Substitutions in a minibinder against 1,4-dihydroxy-6-naphthoate synthase

The target was 1,4-dihydroxy-6-naphthoate synthase from Paenibacillaceae, or possibly one domain of it. The site lay across several strands and their neighbouring loops and helices, a surface with many acidic side chains among aromatic residues and methionines. The binder had 65 residues, with an N-terminal loop followed by two helices.

Target sequence: MTHYDNLYCKLFIDTDIDINSLFDLVCQIVSGFRKVMRTVVTDLSEIDIMKNDDFDALKKDYGSDGFLFFKYYCDIQPTDYIGLDEGKYISSVSLLLESLWDIKINAVCACDFEGELPRMGGYNPNR

Starting binder: QESLLALPASPEQRKLFLRFLAQLMERRRARRREAGGEFTEETREEVQKQESKEAREFLRRLRRQ

Computed backbone of the complex, before any changes:
């Protein structure tokens, strides 16, 4: 595993459920607890659930860059860098991606460690 | 156009952009800690708008280089 200077992830999520339902779903998937403003926290990661101001219902379904127009995204970063197990952090992002895919929610993760993620973070979607 | 609509294709530019976003997120975390329970939905939306504006400006500067 390569060590990465930047562990921030931007995870784009294609779903029509409302943002509070998405917040609950993400919290359930990662077994996290809730903080103000739709933030989910675990011992590994802090995840902010955001509306994507660039959302475009037509553009999201066309082209290799469609994910940029998904309805939501998450900003993800380590909760605490002291004593951080980088491998466990990356595995937790992988689990979130795979869990979303398993319930048929398309998701794409942009980060420096895409090569460690399943399907390279989702950049190669089956459409 | 030059905002989050297109991640930089250059691996080097993408790393710089993602590092900039990480810095914005650290600022957001610090602001949330300082505000305590007063970090409202309206405040989040205004912070997000400012962050998006800064991200678009940073991306535009990267593309000029």
């Amino acid at each position: 595993m390569t060590h990465y200077d930047n562990l921030y992830c931007k995870l784009f999520i294609d779903t029509d459920i409302d943002i509070n339902s998405l917040f609950d779903l993400v919290c359930q998937i990662v077994s996290g607890f809730r903080k103000v403003m739709r933030t989910v926290v675990t011992d590994l990661s802090e995840i902010d659930i955001m509306k994507n101001d660039d959302f475009d219902a037509l553009k999201k379904d066309y082209g290799s860059d469609g994910f940029l127009f998904f309805k939501y995204y998450c900003d993800i970063q380590p909760t605490d860098y002291i004593g951080l197990d980088e491998g466990k952090y990356i595995s937790s992002v992988s689990l979130l991606l795979e869990s979303l895919w398993d319930i048929k929610i398309n998701a794409v993760c942009a980060c420096d460690f895409e090569g460690e993620l399943p399907r390279m973070g989702g950049y190669n979607p089956n459409r | 156009q030059e905002s989050l609509l297109a991640l930089p294709a250059s691996p080097e530019q993408r790393k710089l952009f993602l590092r900039f976003l990480a810095q914005l997120m650290e600022r957001r975390r610090a602001r949330r800690r300082e505000a305590g329970g007063e970090f409202t939905e309206e405040t989040r939306e205004e912070v997000q708008k400012q962050e998006s504006k800064e991200a678009r400006e940073f991306l535009r500067r990267l593309r000029r280089q």

All structures and effects described here were computed from predictions of the complex, and none was measured. Each mutant was made from, and compared with, the best binder so far, called the template.

1. L4P, A22G and E45D improved the modelled interface, and this mutant became the template. In the binder's N-terminal loop, Leu4 had only grazed the target, whereas proline rested against target Asp54 and Phe69. In helix 1, position 22 exchanged packing on target Tyr8 for a backbone hydrogen bond to Gln77, perhaps because glycine allowed a closer approach. Position 45 made no lasting contact either way. No single substitution could be credited.

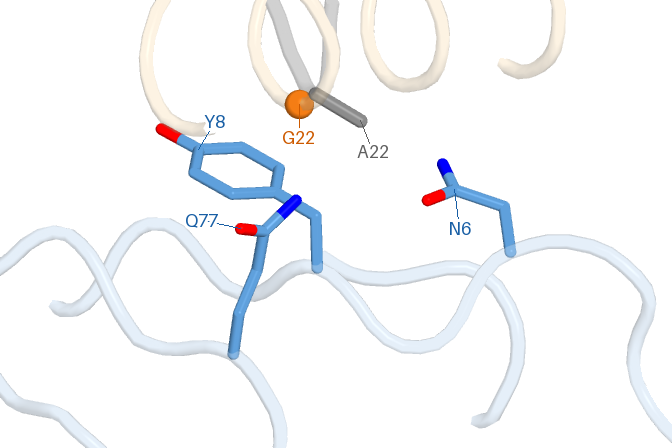
A22G beside target Asn6, Tyr8 and Gln77, with the old side chain gray, the new one orange and target residues blue. These views use one predicted model apiece and draw its polar contacts as dashes; some don't hold up in repeat predictions, and the text doesn't count them.

2. With M25A, R32K and N44R, the modelled interface improved, and all three were carried forward. Binder Lys32 kept the salt bridge to target Asp48 and lost that to Glu46, but hydrogen-bonded to Thr39 and the Met37 backbone. In helix 2, Asn44 still lay against target Met37 without placing a positive charge near Arg38, which may have relieved repulsion. Binder Ala25 retained only target Asp75 of the methionine's packing partners, so bulk there seemed dispensable.

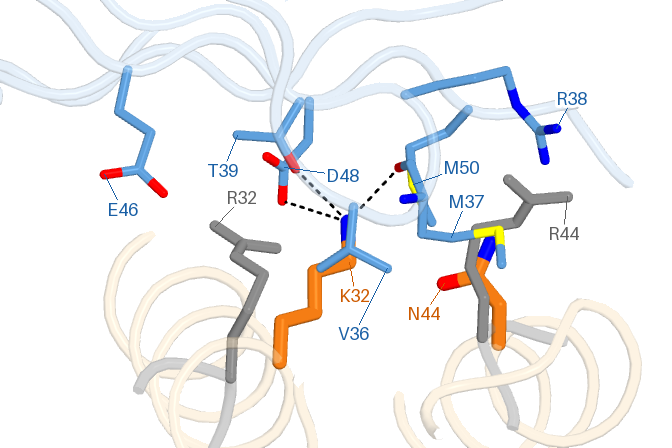
R32K and R44N, with target Met37, Arg38, Thr39, Glu46 and Asp48.

3. R14K, R19F and R29Q, all in helix 1, left the modelled interface about the same, and the template was kept. Binder Lys14 preserved the salt bridge to target Glu114, and the phenylalanine settled against target Asn6. Binder Gln29 gave up salt bridges to target Glu46 and Asp48 but hydrogen-bonded to Thr39. Binder Arg33 paired with target Glu46 instead, possibly compensating.

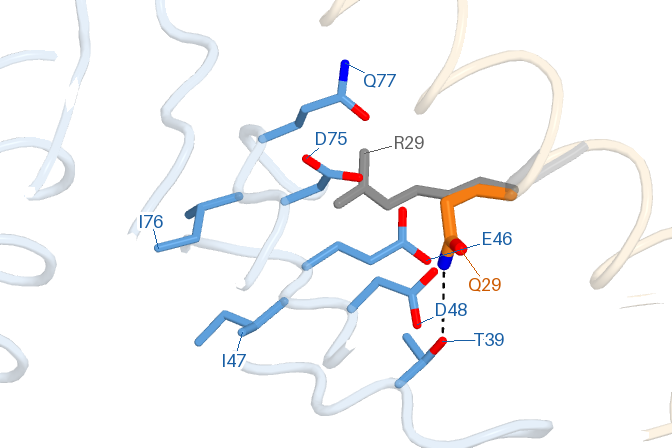
R29Q among target Thr39, Glu46, Asp48 and Gln77.

4. P4I, R29Q and K49R made little difference to the modelled interface and were not retained. Binder Ile4 lost the proline's packing on target Asp54, Leu68 and Phe69. Binder Gln29 replaced salt bridges with hydrogen bonds to target Thr39 and Glu46, while position 49 remained at the edge of target Asp53. Despite their contacts, neither Pro4 nor Arg29 of the binder appeared essential.

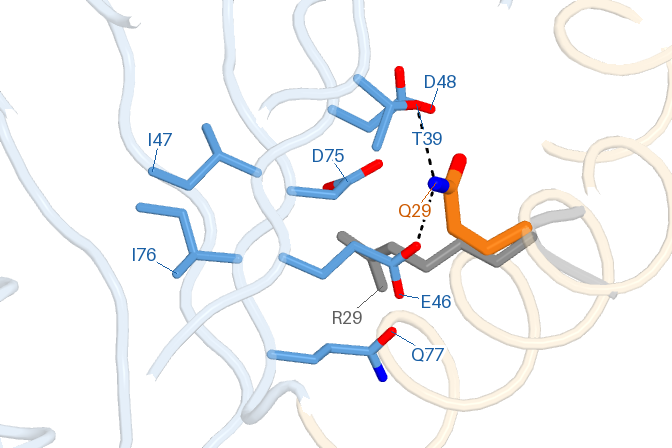
R29Q, with target Thr39, Glu46, Asp48 and Asp75.

5. The modelled interface deteriorated sharply with R28E, F39N and Q48N. Binder Arg28 had bridged target Asp48 and Asp75 and leaned on Met50; glutamate held no contact, probably repelled by those carboxylates. In the loop between the binder's helices, Asn39 lost most of the phenylalanine's contact with target Met37. Binder Asn48 kept hydrogen bonds to target Tyr73 and the Lys51 backbone but no longer packed against Met50. Charge reversal was the likeliest cause, though it was not isolated.

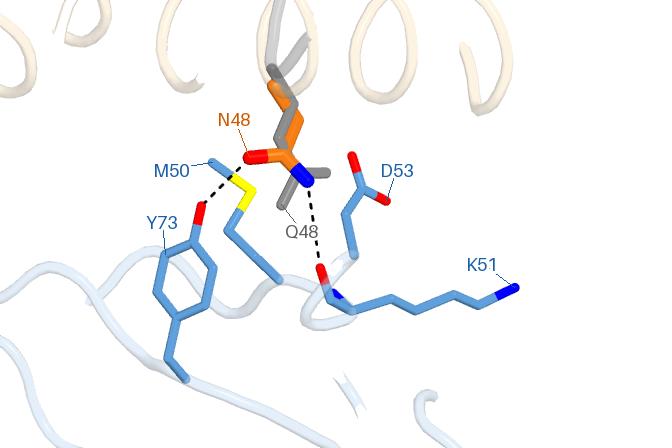
Q48N beside target Met50, Lys51, Asp53 and Tyr73.

6. After L7I, S10D and K32R, the modelled interface was essentially unchanged, so the template stood. Binder Ile7 stayed against target Phe67 and also reached Ala110, while position 10 had no stable partner. Binder Arg32 traded the lysine's hydrogen bonds for an added salt bridge to target Glu46, keeping the one to Asp48. Either long basic side chain seemed to suit this acidic patch.

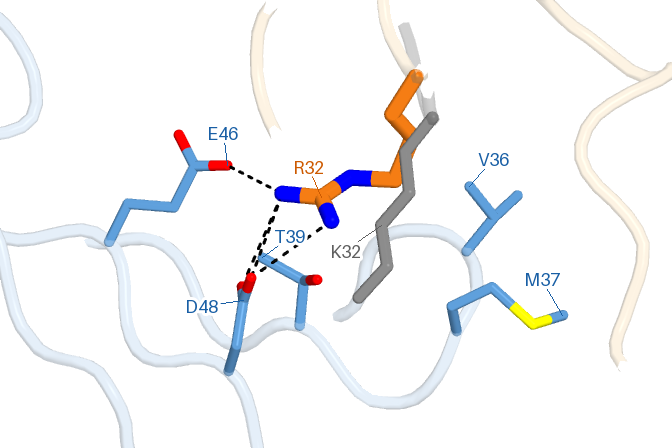
K32R, with target Val36, Met37, Thr39, Glu46 and Asp48.

7. L5M, G22L and R28A caused a large deterioration of the modelled interface. The binder could not be placed with confidence, so there were no new contacts to interpret. Alanine could not have supplied binder Arg28's salt bridges to target Asp48 and Asp75, and leucine may have crowded the spot where binder Gly22 had bonded to target Gln77. Position 5 had bonded to target Asp54 through the backbone, and its share in the result was unknown.

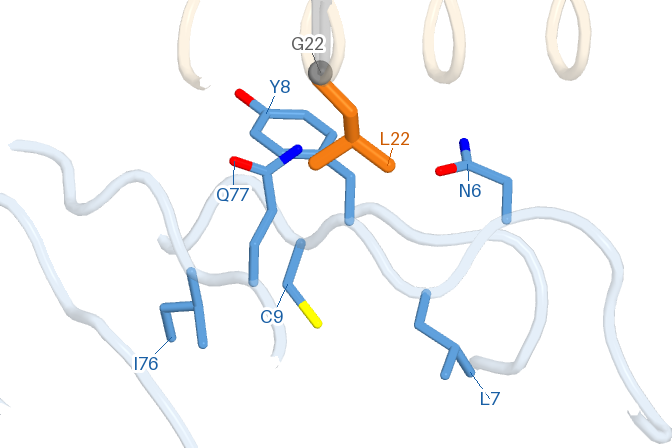
G22L laid onto the template's pose, near target Asn6, Tyr8, Ile76 and Gln77.

8. In the mutant carrying P4L, R19Y and N44R, the modelled interface deteriorated. Binder Leu4 lost the proline's packing, and the tyrosine lay against target Asn6. Binder Arg44 hydrogen-bonded to the backbone of target Met37 and Ile49 but brought positive charge back beside Arg38, while binder Lys32 lost its own bond to target Met37. Since losing the proline had been tolerated in mutant 4, the arginine was a plausible contributor.

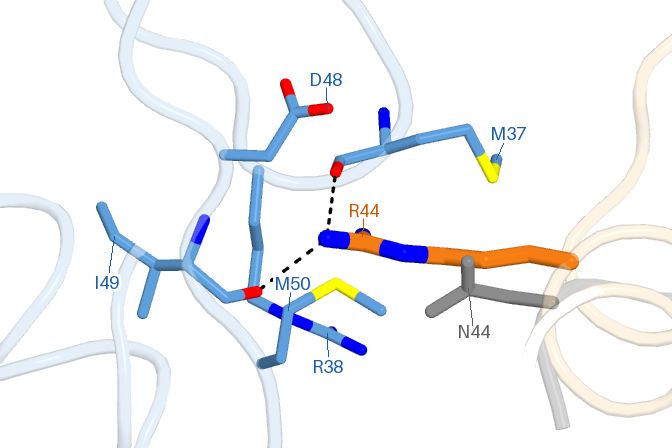
N44R beside target Met37, Arg38, Ile49 and Met50.

9. A6E, L16A and R19E had no appreciable effect on the modelled interface and were set aside. Before and after, binder position 6 only brushed target Leu68, position 16 had no persistent contact, and position 19 skimmed target Asn6. Even a charge reversal was tolerated here, presumably because these side chains lay at the periphery.

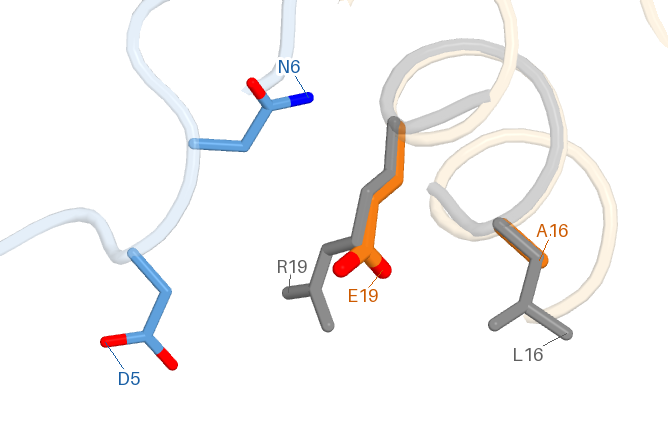
R19E and L16A, with target Asp5 and Asn6.

10. With L18V, K32V and T40K, the modelled interface deteriorated greatly. Binder Leu18 had spanned target Tyr8, Ala110 and Cys111, but the shorter valine reached only Tyr8. Binder Val32 still touched target Met37 but could offer neither the lysine's hydrogen bonds nor its salt bridge to Asp48. Position 40 stayed marginal, and the binder's N-terminal loop lost contacts with target Asp54 and Phe69. Weakening two separate attachments of helix 1 probably explained the result.

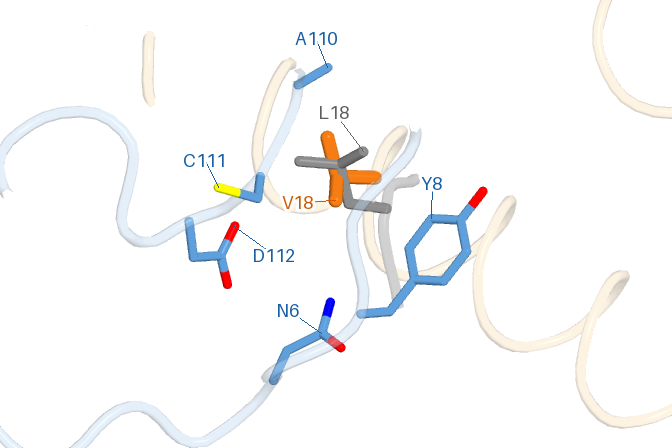
L18V among target Tyr8, Ala110 and Cys111.

11. A25Y, R28I and K32I made the modelled interface deteriorate severely, and no reliable binding arrangement was predicted. The isoleucines removed charges that had paired with target Asp48 and Asp75, and would be expected to leave those acids facing hydrocarbon. Tyrosine may also have fitted poorly where binder Ala25 had met target Asp75, although a flexible methionine had been accommodated there earlier.

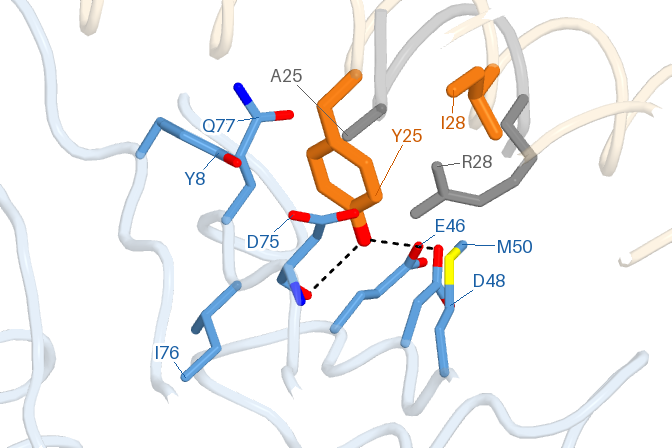
A25Y and R28I, with target Tyr8, Asp48, Met50 and Asp75.

12. The modelled interface held level with A9S, T40G and T43V, and the template remained in use. Binder positions 9 and 43 made no sustained contact in either form, and position 40, in the connecting loop, only grazed target Met37. These substitutions apparently had little to gain or lose.

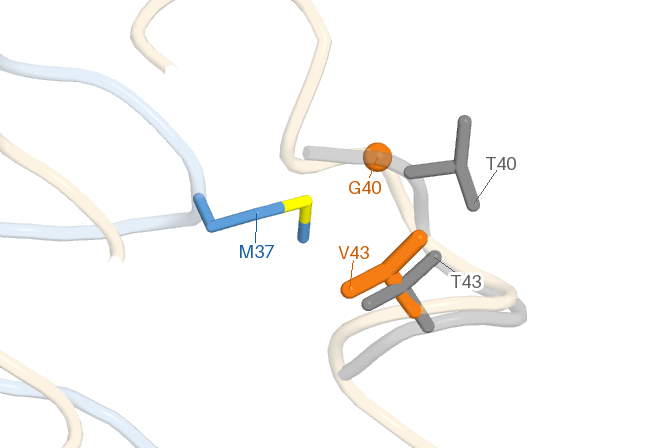
T40G and T43V, shown with target Met37.

13. L5I, A35M and S52D brought an improvement in the modelled interface, making this mutant the template. Binder Ile5 kept the backbone hydrogen bond to target Asp54, and position 35 remained without a steady partner. Binder Asp52 came near target Asp53, a pairing of like charges that would normally be unfavorable. Elsewhere, binder Lys32 and Glu41 gained packing on target Val36 and Met37, respectively. That hinted at a small adjustment in fit, but the substituted residues' own contacts did not explain the gain.

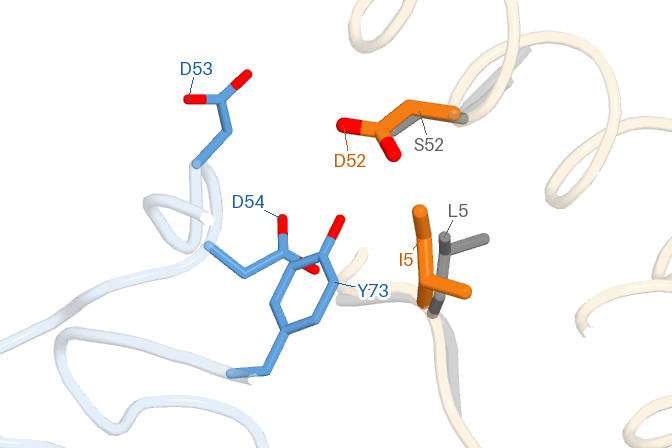
L5I and S52D, with target Asp53, Asp54 and Tyr73.

14. L21N, R28Y and N44Q led to a steep deterioration in the modelled interface. Binder Asn21 still lay on target Tyr8, and binder Gln44 added packing on target Met50 and a hydrogen bond to Arg38. Binder Tyr28 covered target Asp48 and Met50, but the arginine's salt bridges were gone. Filling that space evidently did not reproduce the charge pairing, which was probably the main loss, though the polar residue at 21 may also have cost something.

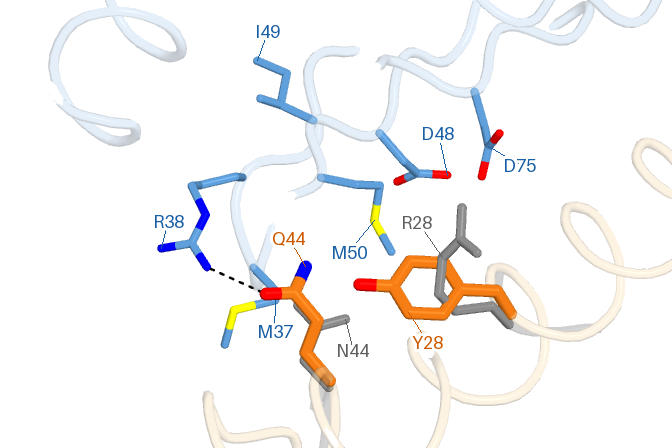
R28Y and N44Q, with target Met37, Arg38, Asp48, Met50 and Asp75.

15. The modelled interface deteriorated with L18Q, E26Q and Q48M. Binder Gln18 made backbone-mediated hydrogen bonds with target Asn6 and Ala110 but lost the leucine's packing on Tyr8 and Cys111. Conversely, binder Met48 kept packing on target Met50 but lost the hydrogen bonds to Lys51 and Tyr73. Position 26 stayed against target Gln77. This suggested that 18 was better hydrophobic, that 48 was better polar, or both.

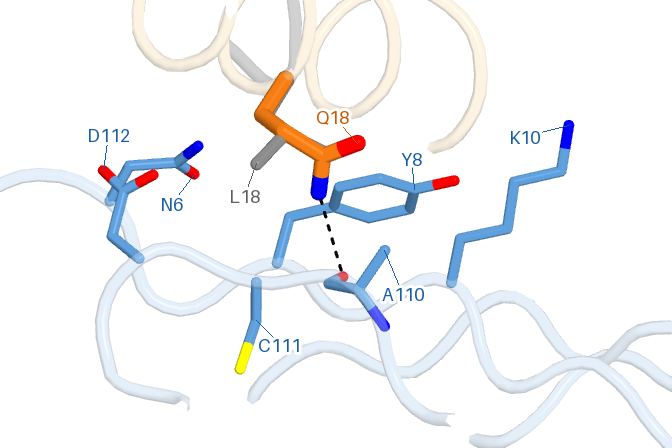
L18Q among target Asn6, Tyr8, Ala110 and Cys111.

16. When R14P, R19F and G36P were introduced, the modelled interface deteriorated. Binder Pro14 lost the arginine's salt bridge to target Glu114 and hydrogen bond to Tyr123, and may have disturbed helix 1. Binder Phe19 met target Asn6, as it had without apparent harm in mutant 3. Position 36 still only skirted target Val36, though proline could have restricted the loop. The contacts pointed mainly to position 14.

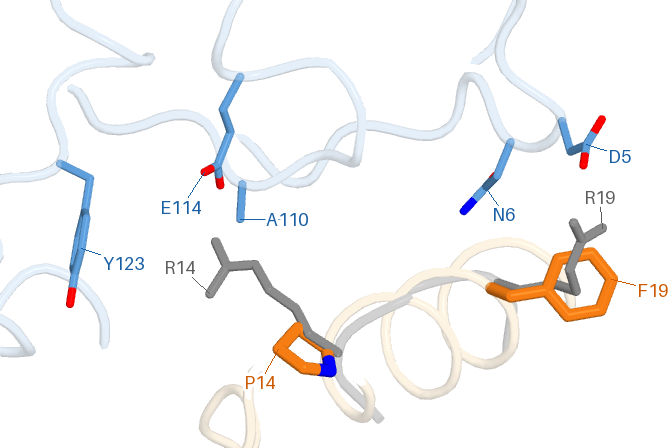
R14P and R19F, with target Asn6, Glu114 and Tyr123.

17. For L18I, A25G and Q48S, the modelled interface deteriorated by a wide margin. Binder Ile18 held target Tyr8 and Cys111 but missed Ala110, and binder Gly25 scarcely reached target Asp75. Binder Ser48 appeared too short to maintain the glutamine's contacts with target Met50, Lys51 and Tyr73. Losses on both helices probably added up, and glycine may also have made helix 1 less stable.

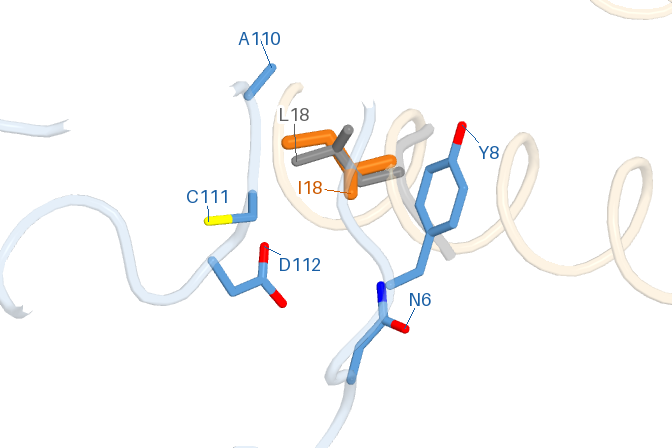
L18I beside target Tyr8, Ala110 and Cys111.

18. L7I, R19A and A30R left the modelled interface much as it was and were not adopted. Binder Ile7 kept contact with target Ala110 and exchanged Phe67 for Phe12, one aromatic partner for another. Binder position 19 remained marginal, and position 30 found no regular partner. The exchange of similar hydrophobic contacts seemed to be roughly even.

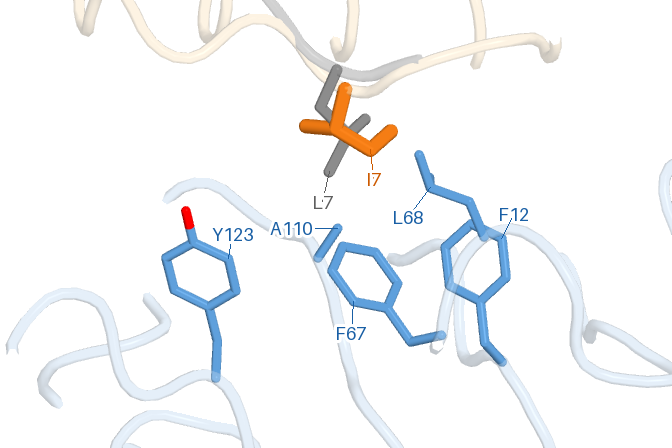
L7I, with target Phe12, Phe67 and Ala110.

The best design was mutant 13, which carried L4P, L5I, A22G, M25A, R32K, A35M, R44N, E45D and S52D. Its modelled interface was greatly improved over the start and was predicted with confidence.

Final binder: QESPIALPASPEQRKLFLRFLGQLAERRRARKREMGGEFTEETNDEVQKQEDKEAREFLRRLRRQ

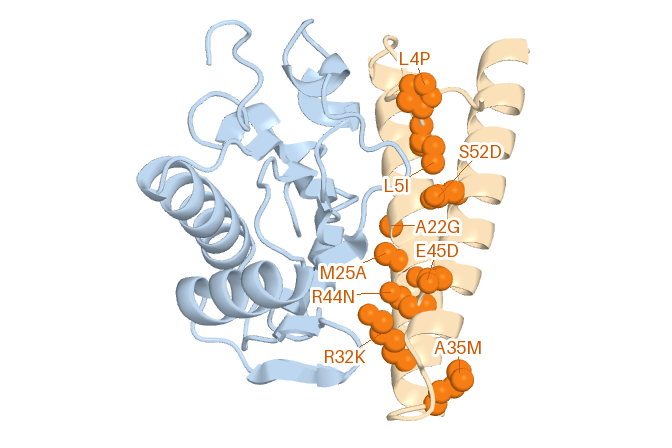
The final complex, with the target pale blue, the binder pale orange and side chains that differ from the start as orange spheres.

Because substitutions always came in groups, the preferences of single positions remained inferences. Most consistently, the predictions favored positive charge on helix 1 facing the target's acidic strands: arginine at binder position 28 for target Asp48 and Asp75, and lysine or arginine at 32 for target Asp48. They also favored leucine at 18 across target Tyr8, Ala110 and Cys111, a basic residue at 14 for target Glu114, and glutamine at 48, long enough to lie on target Met50 while hydrogen-bonding to Lys51 and Tyr73.

Around these, the favored binder had small residues at 22 and 25, a neutral asparagine at 44 near target Arg38, and hydrophobic side chains at 7, 21 and 39 against target Phe67, Tyr8 and Met37, respectively. Binder position 19 tolerated varied chemistry, and 29 accepted glutamine. The changes to avoid, according to the predictions, were removing the positive charge at 28 or 32, placing a beta-branched or polar residue at 18, shortening 48 or removing its amide, and putting proline at 14.